# Mutating a minibinder against a nucleotidyltransferase domain

The target is a bacterial polymerase beta nucleotidyltransferase domain-containing protein, or possibly one domain of it. The site combines a largely hydrophobic helix face, a neighbouring strand and several aspartates.

Target sequence: MITVQDTISNISLLRRQRLKKAQIVLRRLKSILVEKYDVDRIILIGSFSDPDRFGFHSDIDLCVGGLPDSVYFKAVGELLLEAGDFNIDIIPFEDATSAMKEKILSGKVIYEKRQNLSKKIKSRNYIRA

Starting minibinder, 63 residues: MLSYEDKEAVRELARLFIKEGLSAEELYEAHIKYSKKVGLKIPENLDKDTFTKEDFAKFLASQ

Backbone model:
């Protein structure tokens, strides 16, 4: 017996299956960026961070801090091979425009080195010294 | 050597490979155009009739 709510649940299930596939790819991209390229921070931005906006276009947009220019092409190439059918965009944090900063501020930090957290704590305590 | 514009060119070229309606030859021509713009030497053994996203990604990964 199929109801309207069963139909809505099936659409939600298909969308969640798409998101789960994207999360697997994202985990592989993160592993490459962290383990091979030793990046400082990875921020997930765009439609992937909002399930209601995540459609069937295959966008995984990452803002990456600490990816040296000298390896940018090499890293992008490796990530493209790993992404398969998903579209990816790798935006260096150091290149972020003022227009991109709003997206970055509302993005989800999925990786950050412990060193960066220590620097933030020290910066907050600067005045007491 | 990489400028902000060089990185932008690679990001734009990568988007073309998921865009519907482009032939292998059209993608090859875009690859040539953007590679010249950023100063990359184009491999001599690329086949314009069968050029793919994987060929482009392997080229970038070799840099």
């Amino acid at each position: 017996m199929i109801t309207v709510q069963d139909t809505i649940s099936n659409i939600s299930l298909l969308r969640r299956q798409r998101l789960k596939k994207a999360q697997i790819v994202l985990r592989r991209l993160k592993s490459i960026l962290v383990e091979k390229y030793d990046v400082d921070r990875i921020i997930l931005i765009g439609s992937f961070s909002d399930p209601d906006r995540f459609g069937f276009h295959s966008d995984i947009d990452l803002c990456v801090g600490g990816l040296p220019d000298s390896v940018y092409f090499k890293a992008v190439g490796e990530l493209l091979l790993e992404a398969g059918d998903f579209n990816i965009d790798i935006i260096p944090f150091e290149d972020a425009t003022s227009a991109m900063k709003e997206k970055i501020l509302s993005g989800k930090v999925i990786y950050e080195k412990r060193q960066n957290l220590s620097k933030k704590i020290k910066s907050r305590n600067y005045i007491r010294a | 050597m990489l400028s902000y514009e060089d990185k932008e060119a690679v990001r734009e070229l990568a988007r073309l490979f998921i865009k519907e309606g482009l032939s292998a030859e059209e993608l090859y021509e875009a690859h040539i155009k953007y590679s010249k713009k950023v100063g990359l030497k184009i491999p001599e053994n690329l086949d314009k009739d069968t050029f793919t996203k994987e060929d482009f990604a392997k080229f970038l990964a070799s840099q």

The binder's first helix sets K7 against target D69 and D95, and R11 and R15 against target D89. Its third helix lies over target G77, L80 and L81, while side chains from all three helices gather around target F73.

All structures and binding effects here are model predictions, and experiments might show something different. Each trial mutates the reference, meaning the best binder so far.

## Trial 1: K7E, A14N, E54N

Together, K7E, A14N and E54N give a large predicted loss. The variant cannot be placed reliably, so only the old contacts are available. Binder K7 forms salt bridges with target D69 and D95, which would probably repel a glutamate. A14N also makes a contact with target L80 polar, and E54N alters a residue grazing target L81, so the blame cannot be assigned.

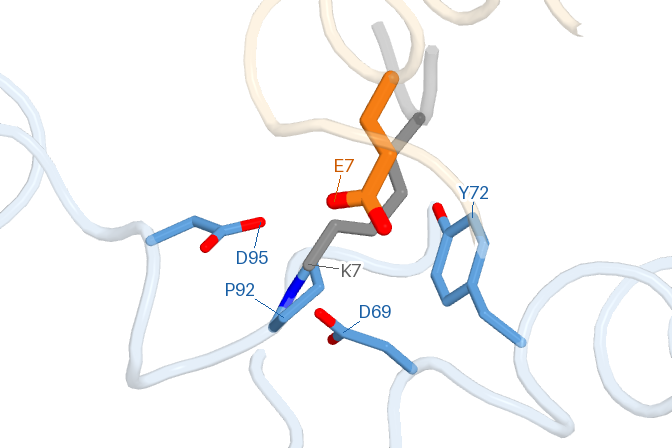
K7E overlaid on the reference pose, with the old side chain gray, the new one orange, and target D69, Y72, P92 and D95 blue. Each close-up shows one of several predicted models, with close polar atoms joined by dashes; the text goes by what most predictions agree on, which may be fewer bonds.

## Trial 2: E44K

The predicted effect of E44K is about neutral, and the reference stays. Neither side chain at this loop position holds a contact with the target, which may be why reversing the charge matters so little. Binder K7 slips off target P92 without evident cost.

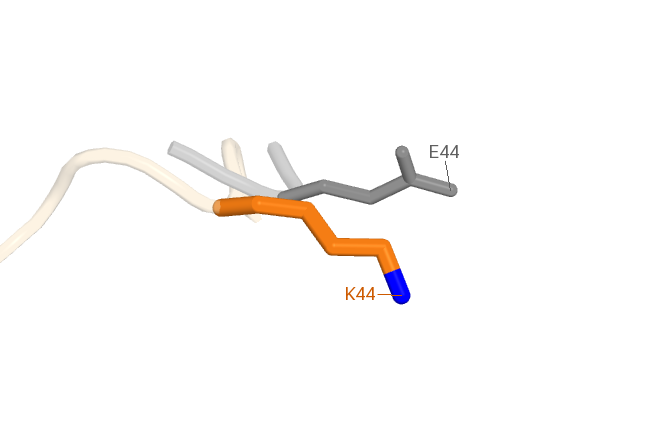
E44K, with no target residue near enough to draw.

## Trial 3: E8K, Y34F, K58Y

With E8K, Y34F and K58Y, the design is predicted to bind better and becomes the reference. In helix 2, F34 gains a contact with target F73 that the tyrosine lacks; losing the hydroxyl may help the ring settle among hydrophobic neighbours. Binder position 8 stays off the interface, Y58 meets target L81 more lightly than the lysine does, and binder K7 leaves target P92. The aromatic contact is an attractive explanation, but Y34F is not tested alone.

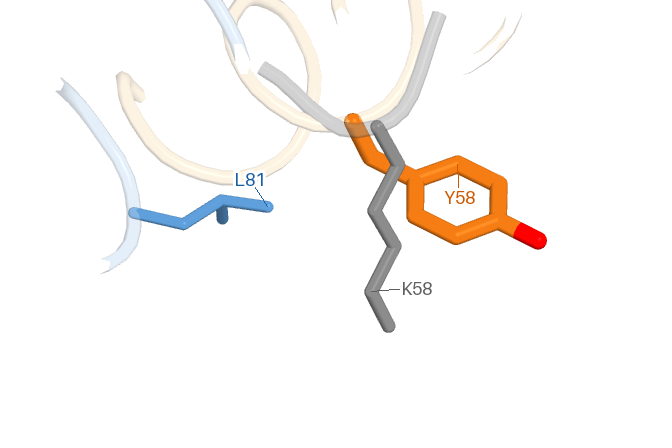
K58Y beside target L81.

## Trial 4: F17V

F17V is inferior by the score and is dropped. Neither residue at this helix 1 position keeps contact with the target, although neighbouring binder I18 now reaches target L80. The contacts do not explain the loss; perhaps the ring supports the binder's own fold.

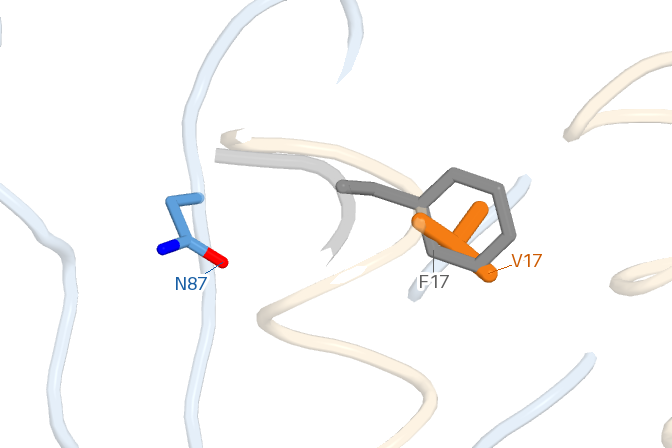
F17V with target N87.

## Trial 5: L2V

L2V brings a predicted gain and is carried forward. In the N-terminal loop, valine keeps the leucine's contacts with target D69 and F73 but gives up Y72. Meanwhile binder D6 reaches target F73, and binder V10 reaches target V76. The shorter side chain may let helix 1 seat more closely.

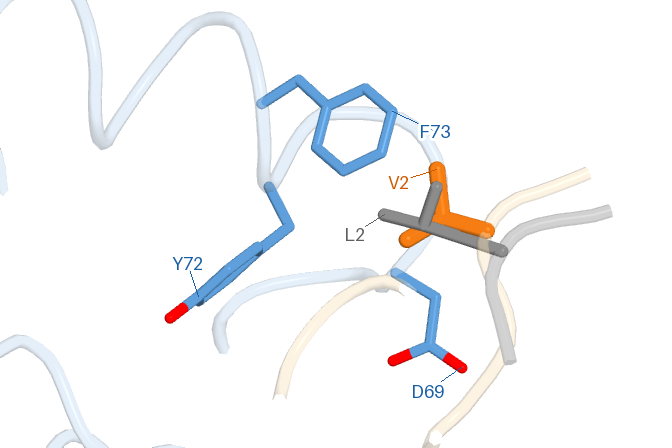
L2V among target D69, Y72 and F73.

## Trial 6: V38F

The V38F variant is predicted to bind far worse. The valine in helix 2 rests against target F73, whereas the phenylalanine finds no lasting contact, and binder L40 loses its hold on F73 too. The larger ring probably does not fit the cluster and displaces its neighbours.

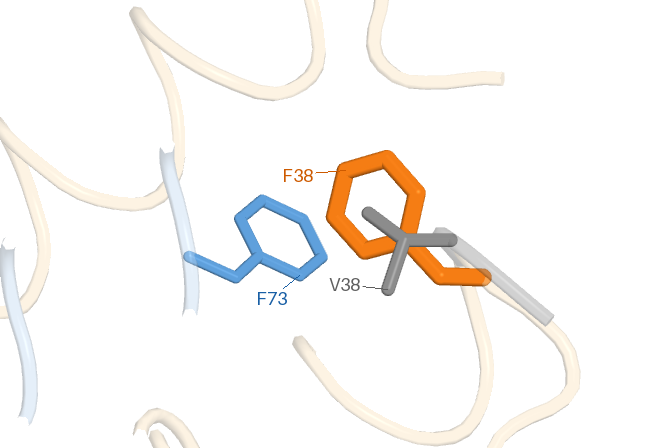
V38F with target F73.

## Trial 7: V10I, E54M

Pairing V10I with E54M has a strongly negative predicted effect. Binder V10, in helix 1, touches target Y72, F73 and V76; isoleucine loses V76 despite being larger. Binder position 54 stays on target L81, and new contacts from binder V2 to target Y72 and binder A61 to target E78 do not compensate. Tight space at position 10 is plausible, though the methionine may contribute.

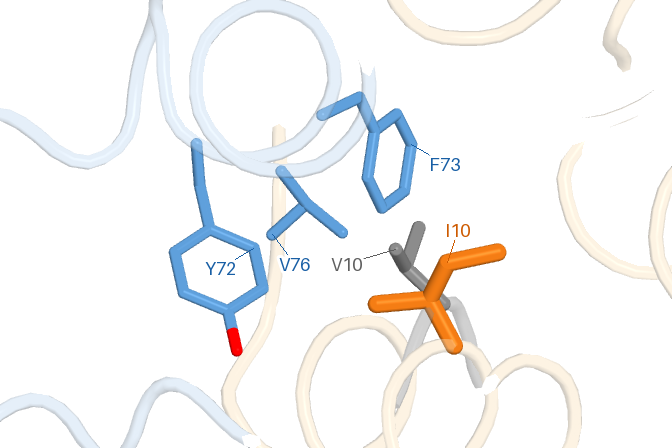
V10I with target Y72, F73 and V76.

## Trial 8: K7F, A57Y

K7F with A57Y is far inferior by the score. Phenylalanine cannot replace the salt bridges to target D69 and D95, and only brushes the nearby surface. In helix 3, tyrosine keeps target L80 and L81 but loses G77, where the lack of a side chain lets alanine approach closely. Binder V10 also loses target Y72 and V76, and binder F34 loses target F73, suggesting a wider shift.

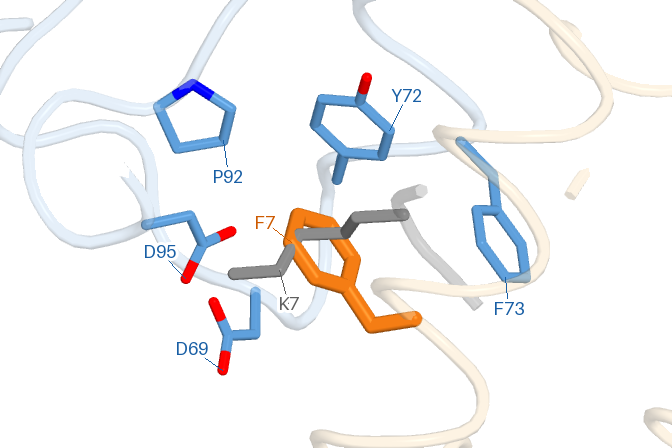
K7F with target D69, Y72, F73, P92 and D95.

## Trial 9: F56N

A predicted loss follows from F56N. The helix 3 phenylalanine lies against target L80, which asparagine scarcely reaches. A small polar amide is probably a poor partner for that leucine, and an added contact between binder A61 and target E78 does not make up the difference.

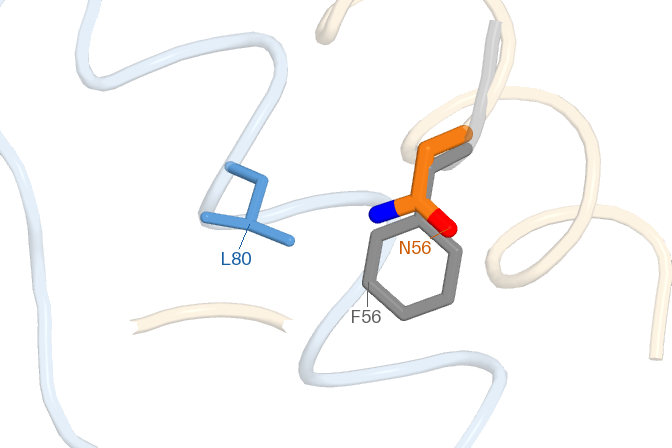
F56N beside target L80.

## Trial 10: A14P

A14P produces a large predicted loss. Proline still touches target L80, as alanine does, but binder F56 no longer does. Proline lacks the backbone NH needed for helical hydrogen bonding, so it likely distorts helix 1 and the packing around it.

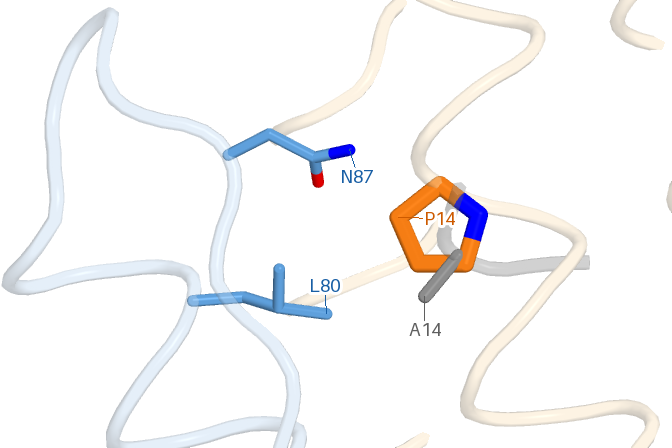
A14P with target L80 and N87.

## Trial 11: Y4N, A57R

The design carrying Y4N and A57R is predicted to bind far worse. No dependable binding arrangement emerges. In the reference, binder Y4 leans on target D95, and binder A57 fits against target G77, L80 and L81. Arginine may be too bulky there, as tyrosine may be in trial 8, but both come with a second mutation.

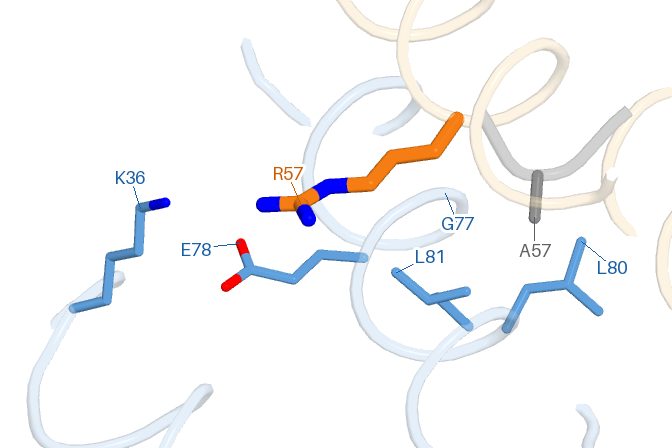
A57R with target K36, G77, E78, L80 and L81.

## Trial 12: R11I, L40I

For R11I and L40I, the predicted effect is strongly negative. Binder R11 pairs its charge with target D89 and lies against target I91; isoleucine does neither and merely skims the surface. Binder position 40 touches target F73 with either side chain. The arginine is therefore the likelier cause, although it is not isolated.

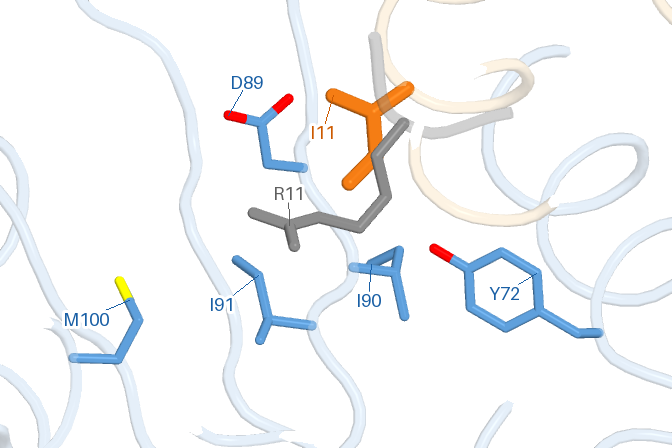
R11I with target Y72, D89, I90, I91 and M100.

## Trial 13: R11Q, F56M, A61E

Combining R11Q, F56M and A61E gives a large predicted loss. The variant's placement is too uncertain to read contacts from. Glutamine removes a charge facing target D89, methionine replaces the ring on target L80, and glutamate adds bulk and charge opposite target G77, next to the acidic E78. Any of these could hurt.

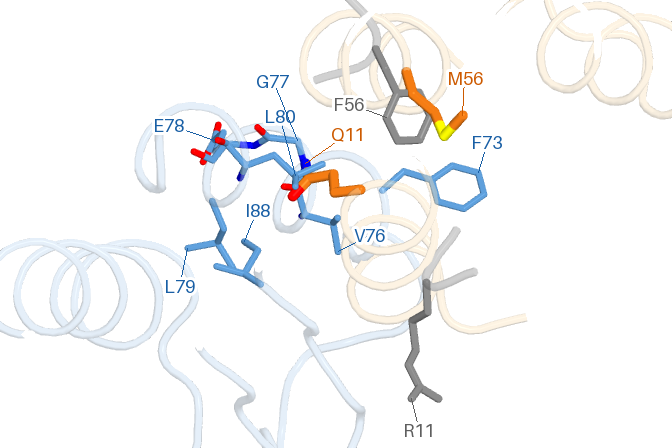
R11Q and F56M overlaid on the reference pose, with target residues including F73, V76, G77, L80 and I88.

## Trial 14: D6F

By the score, D6F is far inferior. Both aspartate and phenylalanine touch target F73, so the contacts leave the result unexplained. Aspartate near a helix's N-terminus can stabilise it, which may matter here in helix 1. Offering target F73 another aromatic partner is evidently not enough.

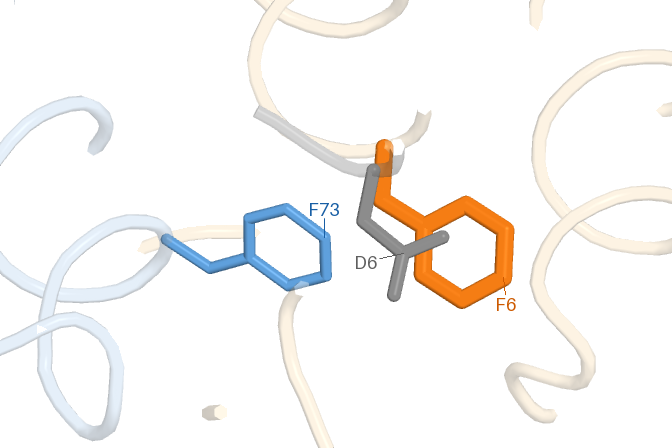
D6F beside target F73.

## Trial 15: V38A, S62A

V38A and S62A have a positive predicted effect, and both enter the reference. Alanine at binder position 38 gives up the contact with target F73, while position 62 stays off the interface, so no new contact explains the gain. Alanine favours helices and may stabilise helix 2 or 3, or it may relieve crowding near F73. Crowding would also fit V38F, but neither mutation can be credited alone.

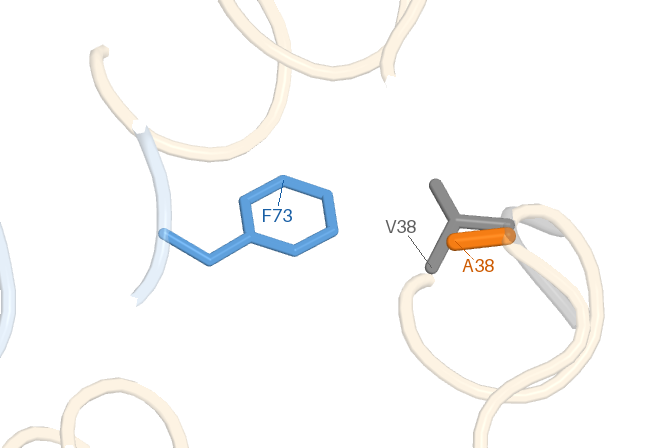
V38A with target F73.

## Trial 16: V2I, K48P

Introducing V2I and K48P leads to a predicted loss. Isoleucine keeps target D69 and F73 and adds S70, while binder loop position 48 has no persistent contact before or after. The extra bulk may be unwelcome, or proline may strain the loop.

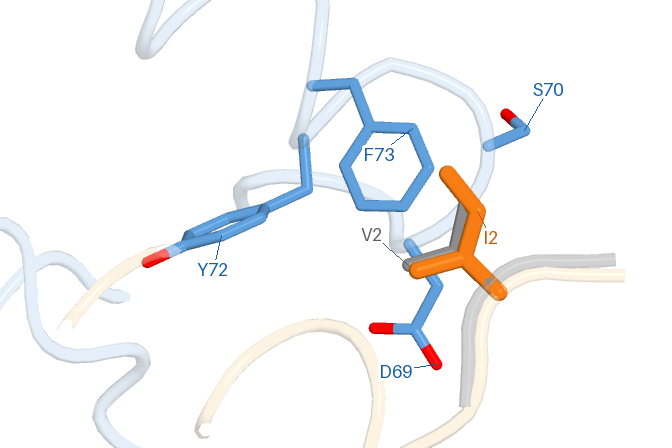
V2I with target D69, S70, Y72 and F73.

## Trial 17: V2I, F17M

V2I, now with F17M, is predicted to bind worse. Isoleucine again adds target S70, and binder position 17 remains without a stable target contact. A preference for valine at position 2 would fit trials 5 and 16, but trial 4 shows that replacing F17 can be costly by itself.

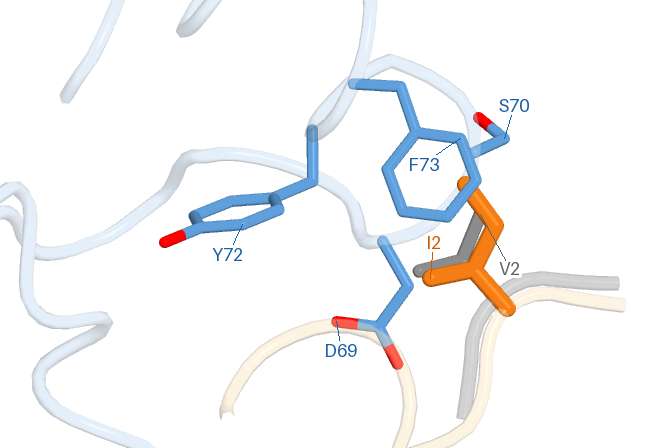
V2I in this variant, with target D69, S70, Y72 and F73.

## Trial 18: L27A, T50S

The L27A and T50S variant is far inferior by the score. Neither position, in helix 2 and a loop respectively, engages the target before or after, yet binder R15 loses its salt bridge to target D89. The effect looks indirect: trimming the leucine may loosen the bundle that positions helix 1, though T50S could also matter.

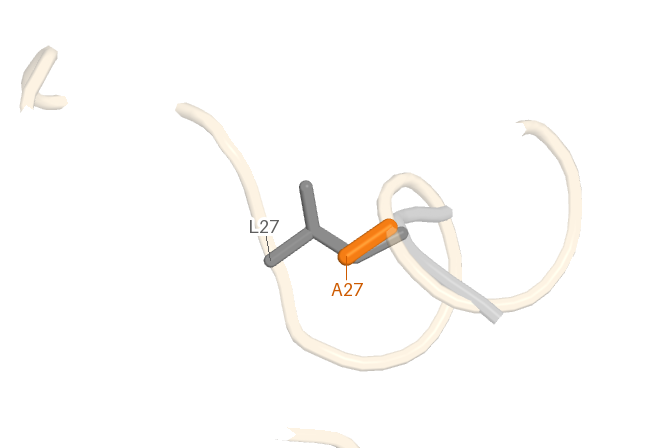
L27A, with no target residue near enough to draw.

## Trial 19: I32E, K37V

The predicted effect of I32E with K37V is negative, so the reference stands. In helix 2, valine gains a contact with target F73 that lysine lacks, while position 32 stays clear of the target. However, binder F34 loses target F73, binder V10 loses target V76, and binder A57 loses target G77. One or both mutations seem to disturb the existing fit.

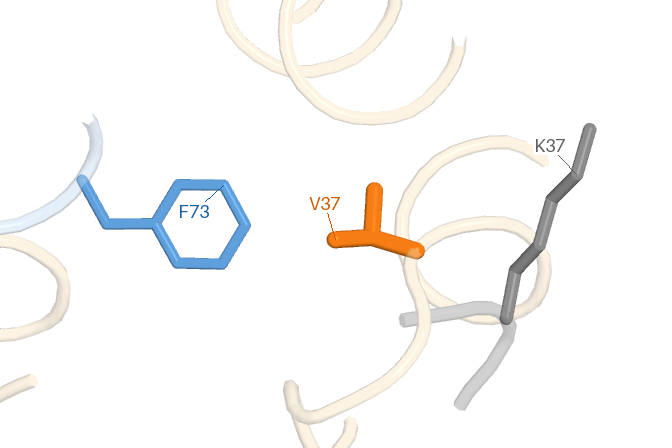
K37V beside target F73.

## What the target wants from a binder

The best design comes from trial 15. It carries L2V, E8K, Y34F, V38A, K58Y and S62A, has a confidently modelled interface, and is predicted to bind far better than the start.

Final sequence: MVSYEDKKAVRELARLFIKEGLSAEELYEAHIKFSKKAGLKIPENLDKDTFTKEDFAYFLAAQ

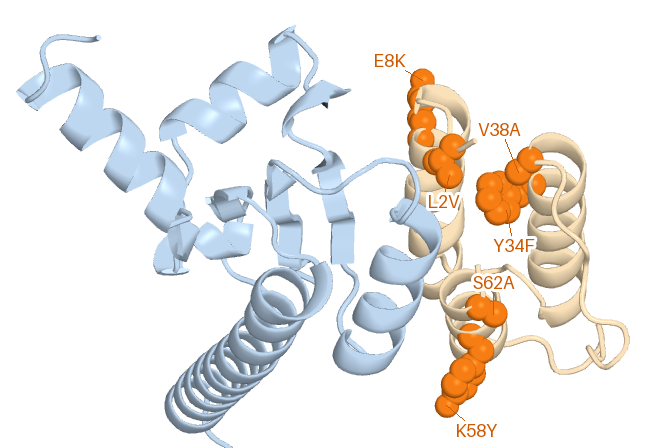
The final complex, with the target pale blue, the binder pale orange, and side chains that differ from the start as orange spheres.

The predictions favour positive charges on helix 1 facing the target's aspartates: binder K7 for target D69 and D95, and binder R11 and R15 for target D89. Every variant replacing K7 or R11 shows a large predicted loss, though always alongside other mutations.

Around target F73, they favour a close, mostly hydrophobic fit from binder V2, V10, F34, L40 and L60, with aspartate kept at position 6 and a small residue at 38. Phenylalanine at either of those two positions is strongly disfavoured.

Along helix 3, the preferred pattern is a hydrophobic ring at position 56 for target L80 and, less certainly, small residues at 57 and 61 over target G77. Binder E54 and Y58 meet target L81, while binder K53 and L60 hydrogen-bond to the target backbone.

Finally, the predictions favour keeping binder F17 and probably L27, which appear to support the fold, and avoiding proline in the middle of helix 1 or added bulk where the fit is already close.